Editing a minibinder against a bacterial acyl-CoA thioesterase

The target is a bacterial acyl-CoA thioesterase, an enzyme of the kind that hydrolyses acyl-CoA to a free acid and coenzyme A.

Target sequence: MIYKPYKHLVQYYETDQMGIVHHSNYIRWFEEARSFLLEENGFGYKKMEESGIISPVLSVNARYKSMTHYYDTVIINVKVVKYNGVKITLEYTVIDEKTGEVRCTGESEHCFLDTSGCPVSLKRSLPELNVMFIDMAEN

Starting minibinder, 66 residues: GSYEYYPEMEISFYIEFDENGKPYIVGSKTLYDEDDNKLDQKDYYFPFKSEDSFDEFLEILDKIFN

This is the structural model for those sequences.
Amino acid sequence: MIYKPYKHLVQYYETDQMGIVHHSNYIRWFEEARSFLLEENGFGYKKMEESGIISPVLSVNARYKSMTHYYDTVIINVKVVKYNGVKITLEYTVIDEKTGEVRCTGESEHCFLDTSGCPVSLKRSLPELNVMFIDMAEN
Amino acid sequence: GSYEYYPEMEISFYIEFDENGKPYIVGSKTLYDEDDNKLDQKDYYFPFKSEDSFDEFLEILDKIFN
Repeated sequence: MIYKPYKHLVQYYETDQMGIVHHSNYIRWFEEARSFLLEENGFGYKKMEESGIISPVLSVNARYKSMTHYYDTVIINVKVVKYNGVKITLEYTVIDEKTGEVRCTGESEHCFLDTSGCPVSLKRSLPELNVMFIDMAEN
Repeated sequence: GSYEYYPEMEISFYIEFDENGKPYIVGSKTLYDEDDNKLDQKDYYFPFKSEDSFDEFLEILDKIFN
């Protein structure tokens, strides 16, 4: 498993008139960080789709602990906390780069479908990715 | 400085399927005190019609907070 922290500089369009980040942008950051983790390990969403597998979001939650402001840099940490071959659960922590203060925590759940939209098990359908997720869940 | 959210707020969304296999979105907004006790919870139900479930989550999230 290769882990490289995902960093994001808060843009003006992500904030309200007080310079405070809108709640929805944390969910966008979760997606970006998740995509980055997969890409850095050689199996990003593009490669997954080229292999005939898509991974829709089944659920997401976020808990907002402190406010992020325009021009802050945040680190979005992503971790696989559960994986069983048919569903994956990821945990997220958004941290201020300068202070280490936690801004937001969350989780997301995803399944895997073939091109016909049918649920699949990665153990059979994409063994390389299955092994990658097992390794991520154990580290 | 930074501003803290107290009571802390949690937003949760997930996809459910009705008896006909059509998806819909269940959402919740939960408030917690400093000791992590639940103070309040509101539940939301939305039809799911989008081509992209993630974009629908983002739009609904903006409605719940604004």

The site comprises a target strand from L58 to Y64, its flanking loops, and a helical face bearing H23, S24, I27, R28 and E31. In the starting design, the binder's first strand pairs with the target strand through the backbones of binder M9, I11, F13 and I15. The binder's helix lies alongside, presenting F54, F57, L58, L61, D62 and F65.

All structures here are computed, as is every verdict on binding; nothing is measured. Each design makes one edit to the incumbent, the best design so far.

1. I15→Q, in the binder's first strand, leaves predicted binding unchanged. Isoleucine rests against target L58 and shares a backbone hydrogen bond with it, whereas the polar glutamine only grazes that residue. Elsewhere, binder M9 and S12 gain packing against target Y64 and N61, while the binder's N-terminal loop loses some contacts. These shifts may offset one another, and the starting design remains the incumbent.

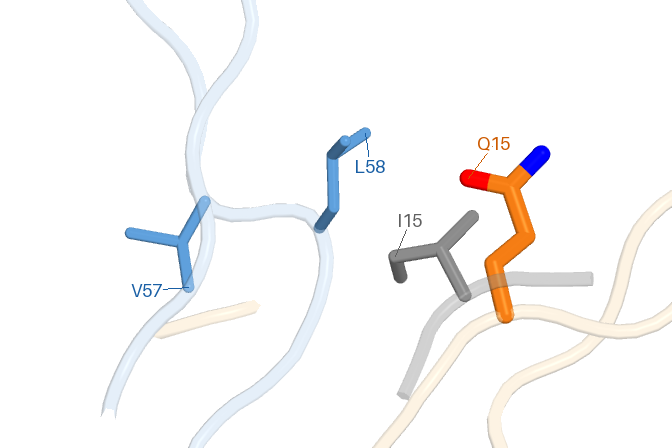
I15→Q beside target V57 and L58, with the old side chain in gray, the new one in orange and target residues in blue. These views use one predicted model apiece and draw its polar contacts as dashes; only those that persist from model to model count as bonds in the text.

2. F65→L, near the end of the binder's helix, scores level with the incumbent. Both side chains lie against target H23, which suggests that an aliphatic group can stand in for the ring. Packing elsewhere is redistributed: binder I11 reaches target I27, for example, while binder L61 leaves target S24. The edit is not kept.

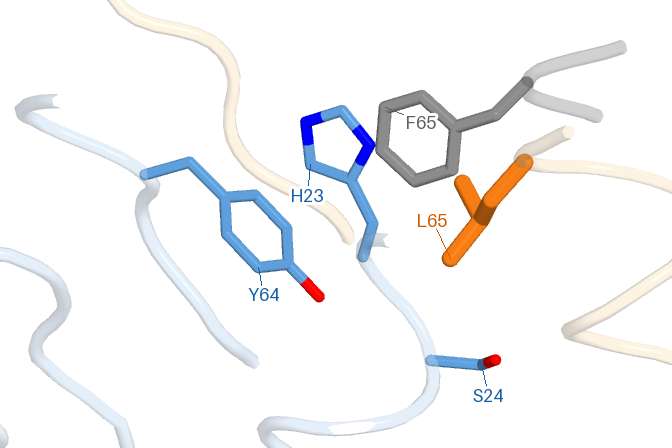
F65→L with target H23, S24 and Y64.

3. Y3→T, in the binder's N-terminal loop, makes no appreciable difference to the prediction. Tyrosine contacts target M67 and H69 and forms a backbone hydrogen bond with M67, while threonine holds no stable contact. Either this attachment contributes little, or new packing by binder M9 and S12 makes up for it. Y3 stays.

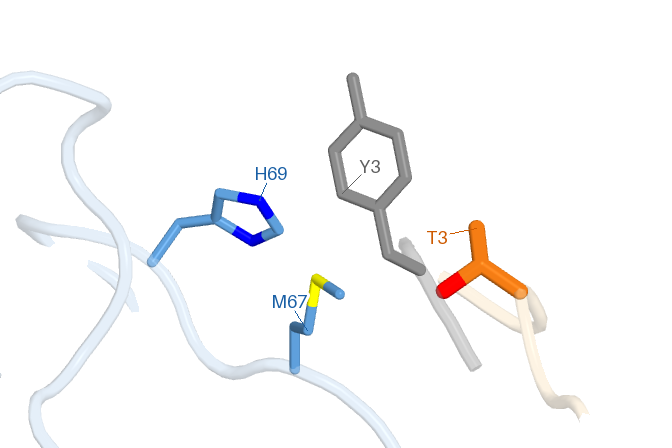
Y3→T with target M67 and H69.

4. With S53→M, in the binder's helix, predicted binding is unchanged. Serine only brushes target V57, and the longer, nonpolar methionine settles against it. The pairing is chemically reasonable, but its benefit may be cancelled by the cost of ordering a flexible side chain. The incumbent stands.

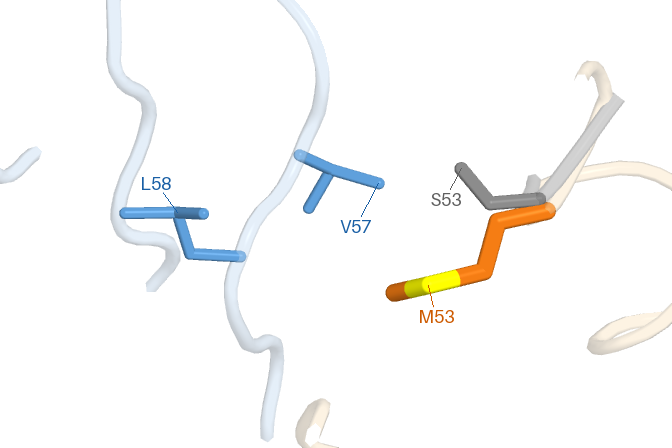
S53→M with target V57 and L58.

5. S53→E, at the same helical position, is predicted to impair binding. Glutamate makes only glancing contact with target P56 and V57, little more than serine does with V57. Since methionine is tolerated, charge is a likelier cause than length: these nonpolar side chains offer a carboxylate no partner. Serine is retained.

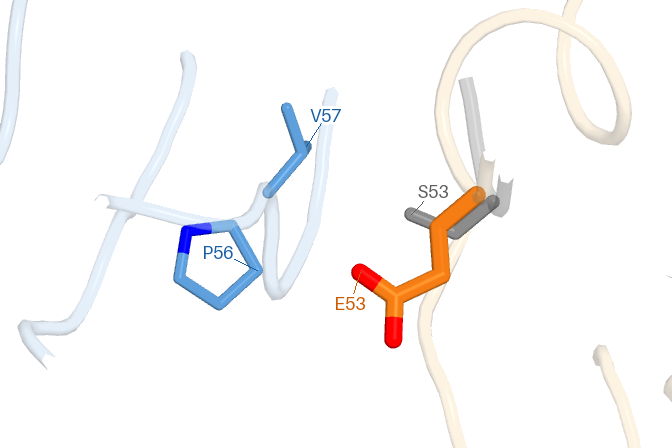
S53→E with target P56 and V57.

6. I11→M, in the middle of the binder's first strand, scores below the incumbent. Both residues form the backbone hydrogen bond with target A62 and lean on target Y64, and binder M9 even gains packing there, so the contacts do not explain the loss. Possibly the β-branched isoleucine holds the strand in shape better than methionine does. The edit is discarded.

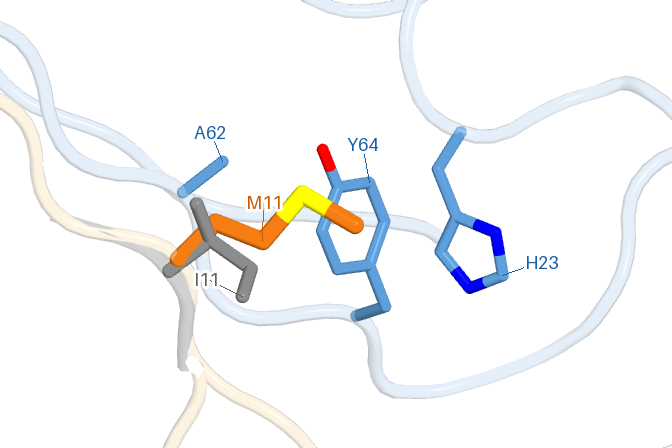
I11→M with target H23, A62 and Y64.

7. E10→L, one residue earlier in that strand, comes out far behind in the prediction. Glutamate lies against target R63, which also forms salt bridges with binder E8 and D36. The edited binder cannot be placed reliably on the target, so its contacts are unknown. A plausible inference is that the arginine favors acidic surroundings, which leucine erodes. E10 stays.

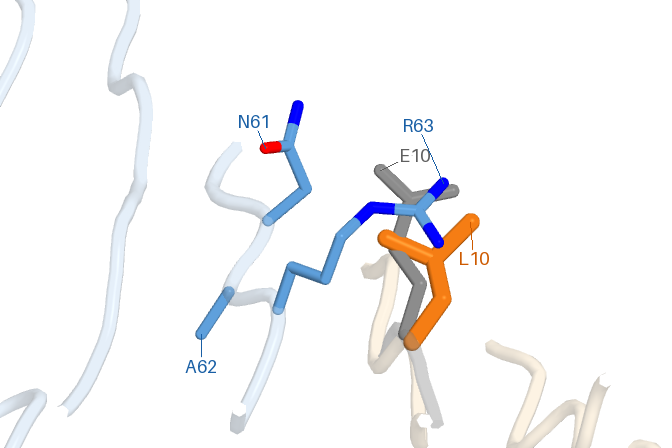
E10→L with target N61, A62 and R63.

8. L61→V, in the binder's helix, is predicted to improve binding. Leucine sits against target S24 and I27; valine keeps S24 and exchanges I27 for H23. Valine is ordinarily the poorer helix former, so the gain probably comes from fit, with a shorter nonpolar side chain letting the two helical surfaces meet more comfortably. This design becomes the incumbent.

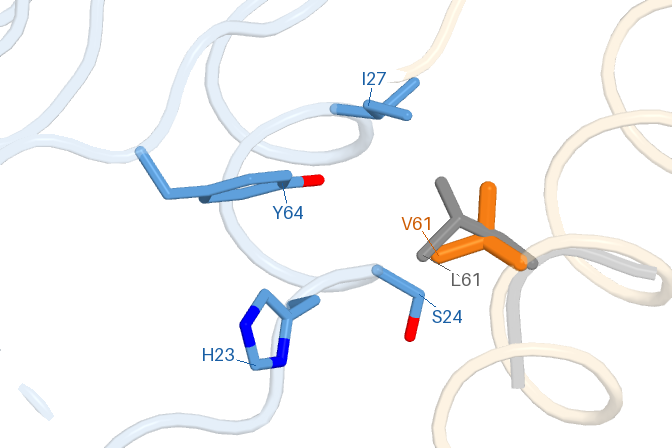
L61→V with target H23, S24, I27 and Y64.

9. I15→L, in the first strand of the new incumbent, reduces predicted binding. Leucine preserves the backbone hydrogen bond with target L58 but loses isoleucine's packing against it. Altered branching may fit this background less well, although glutamine also gave up that packing without penalty, so the lost contact is an incomplete explanation. The edit is dropped.

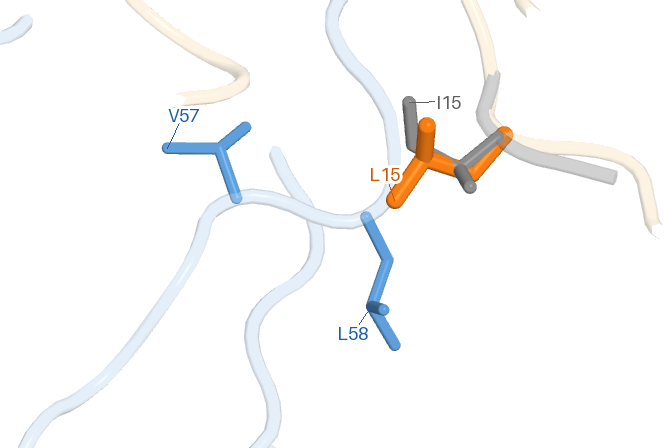
I15→L with target V57 and L58.

10. D52→Y, in the loop before the binder's helix, makes the design far less likely to bind, by the model. Aspartate has no lasting contact with the target, whereas tyrosine rests on target P56. Binder M9 and S12 also gain packing, while binder Y3 loses its hold on target M67. The bulky ring may shift the binder's seating, or the aspartate may stabilize the start of the helix, as aspartates often do. D52 is retained.

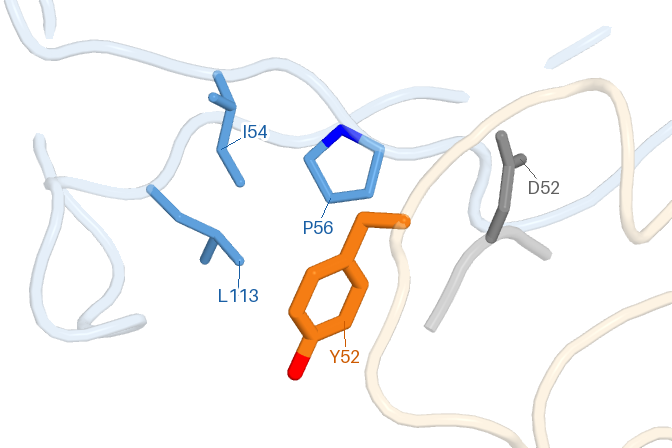
D52→Y with target I54, P56 and L113.

11. F13→L, in the binder's first strand, scores above the incumbent. Leucine, like phenylalanine, forms a backbone hydrogen bond with target V60 and nestles against it. Elsewhere, binder Y3 releases target M67, and binder E4 is no longer near the like-charged target E101. Both changes also accompany the loss in design 10, so they are doubtful explanations; the smaller side chain may simply fit better beside V60. The design, carrying V61 and L13, becomes the incumbent.

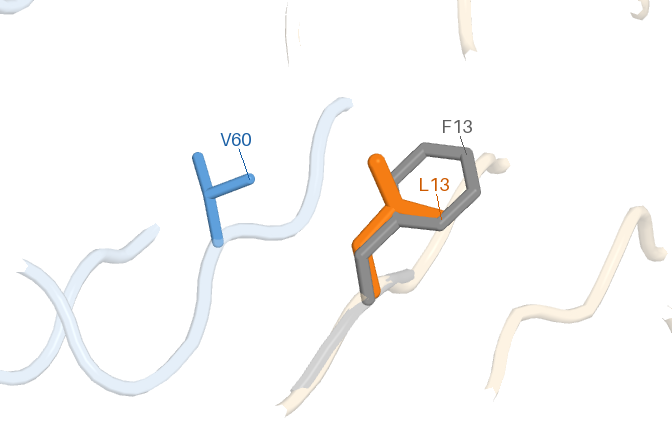
F13→L with target V60.

12. D52→Y, now made in the loop of the L13 incumbent, scores far below it. Tyrosine again reaches target P56, where aspartate has no steady contact. This time binder I15 and F57 lose their packing against target L58, and binder S53 loses a hydrogen bond to the backbone of target V57, while the N-terminal loop gains contacts. A large loss in both backgrounds, with different distant effects, suggests a local problem at the start of the helix. The edit is rejected.

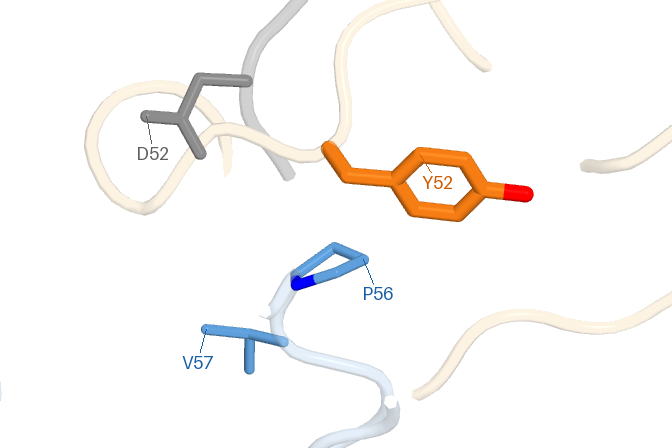
D52→Y with target P56 and V57.

13. K38→I, in a loop after the binder's second strand, leaves the prediction where it was. Neither residue engages the target consistently, which probably explains why trading a charge for a nonpolar group matters so little. Binder V61 picks up contact with target I27, to no evident benefit. The incumbent keeps K38.

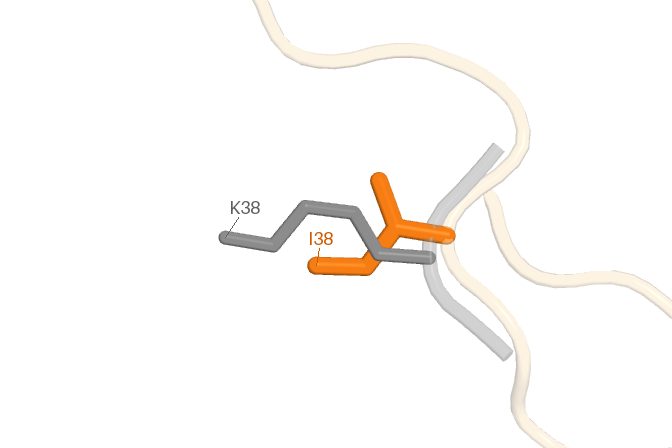
K38→I, with no target residue near enough to be drawn.

14. S12→N, in the binder's first strand, comes out even with the incumbent. Both small polar residues merely skim target V60 and N61. The neighboring binder residues E10 and I11 gain hydrogen bonds to target N61, but such bonds may yield little when they replace bonds to water. The edit is not carried forward.

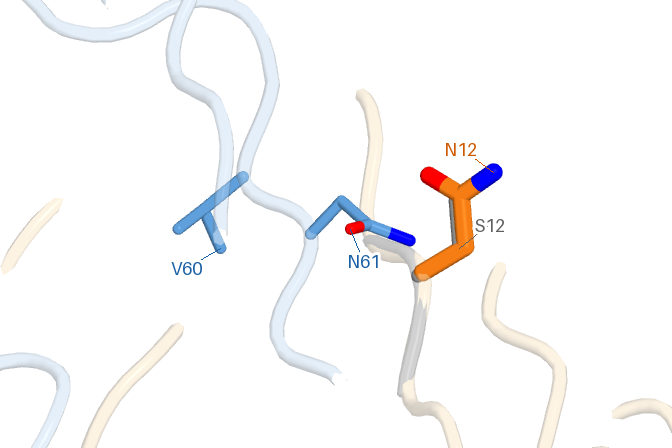
S12→N with target V60 and N61.

15. When I15→L is made in the strand that now carries L13, predicted binding is unchanged. Here leucine keeps both the backbone hydrogen bond and the packing with target L58, unlike in design 9. The two backgrounds differ only at binder position 13, on the same face of the strand, so that neighbor appears to influence what fits at position 15. Isoleucine stays.

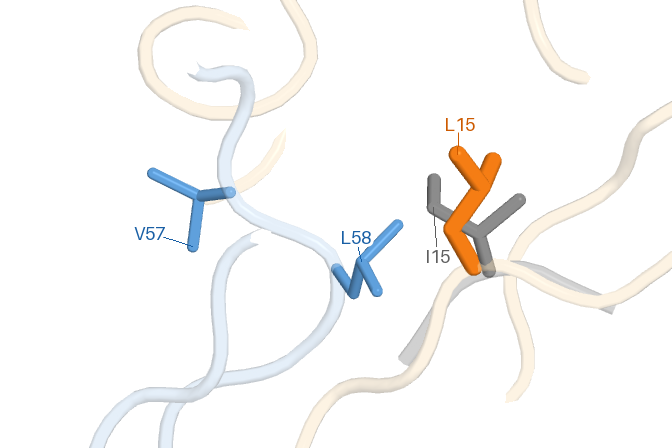
I15→L with target V57 and L58.

16. Y14→K, on the other face of the binder's first strand, is about as likely to bind as the incumbent, by the model. Lysine lies against target S59 as tyrosine does, perhaps using its methylene chain in place of the ring. Binder Y3 regains target M67, while binder E4 returns to the vicinity of target E101. An aromatic residue seems unnecessary here, but the edit is not adopted.

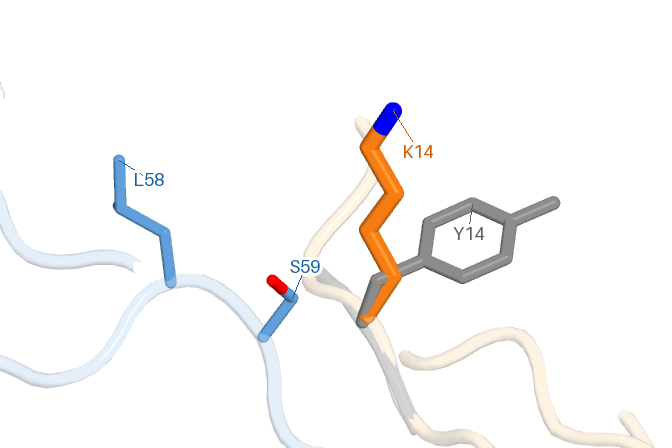
Y14→K with target L58 and S59.

17. Y5→L, in the binder's N-terminal loop, neither improves nor impairs predicted binding. In the incumbent, tyrosine has only faint contact with target K65 and M67. Leucine fits against target K65, S66 and M67 and forms a backbone hydrogen bond with K65. Fastening a mobile terminus may cost about as much as these contacts return. Y5 remains.

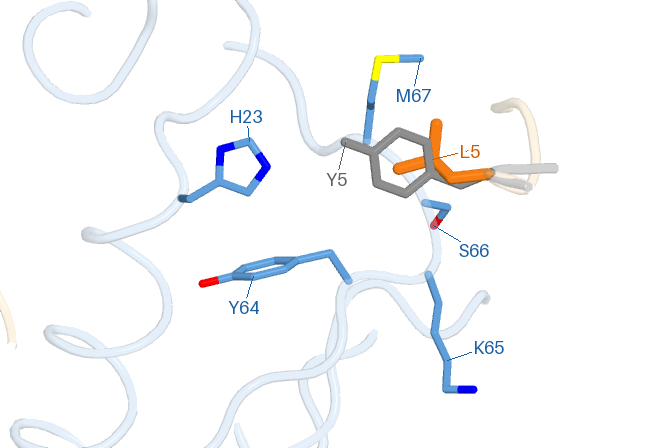
Y5→L with target H23, Y64, K65, S66 and M67.

18. G1→S, at the binder's N-terminus, scores on a par with the incumbent. Neither residue has a persistent target contact. Binder Y5 gains a backbone hydrogen bond with target K65, which again appears to count for little. The incumbent is unchanged.

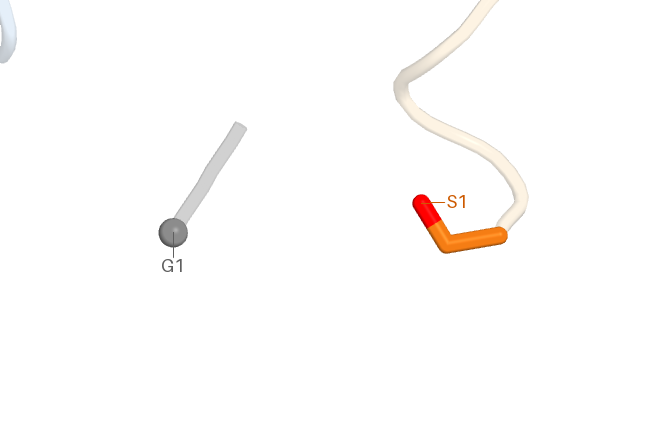
G1→S, with the old binder laid onto the new pose and no target residue near enough to be drawn.

The best design overall is design 11, which carries L61→V and F13→L. It comes out far ahead of the starting design in the prediction, and its interface is modelled with confidence.

Final sequence: GSYEYYPEMEISLYIEFDENGKPYIVGSKTLYDEDDNKLDQKDYYFPFKSEDSFDEFLEIVDKIFN

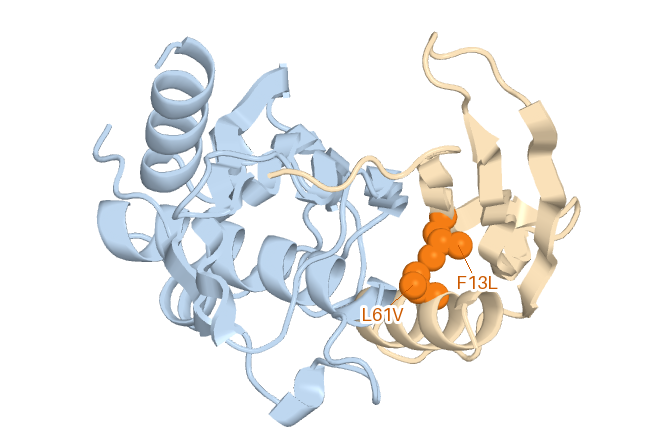
The final complex, with the target in pale blue, the binder in pale orange and the side chains changed by F13→L and L61→V as orange spheres.

The predictions favor a binder that pairs a strand with the target's strand and covers the adjoining surface with a helix. Binder M9, I11, L13 and I15 form backbone hydrogen bonds with target Y64, A62, V60 and L58, respectively. Branched aliphatic side chains suit this face: isoleucine is preferred to methionine at 11, leucine to phenylalanine at 13, and neither alternative surpasses isoleucine at 15. Binder E8, E10 and D36 supply acidic partners for target R63, with E8 also reaching target K65, although only E10 is probed by an edit.

On the binder's helix, the predictions favor the compact valine over leucine at 61, facing target H23 and S24, and accept phenylalanine or leucine at 65. Binder F54, F57 and L58 provide nonpolar cover around target I27, V57 and V60, and binder D62 hydrogen-bonds to target S24; their roles rest on the modelled structure alone.

The changes to avoid in the binder are leucine in place of E10, tyrosine in place of D52 and, less severely, glutamate at 53. Extra contacts from the N-terminal loop bring no predicted gain. Both improvements instead make an existing nonpolar interface residue smaller, which suggests that this target rewards a better fit at those positions more than added contact at the edges.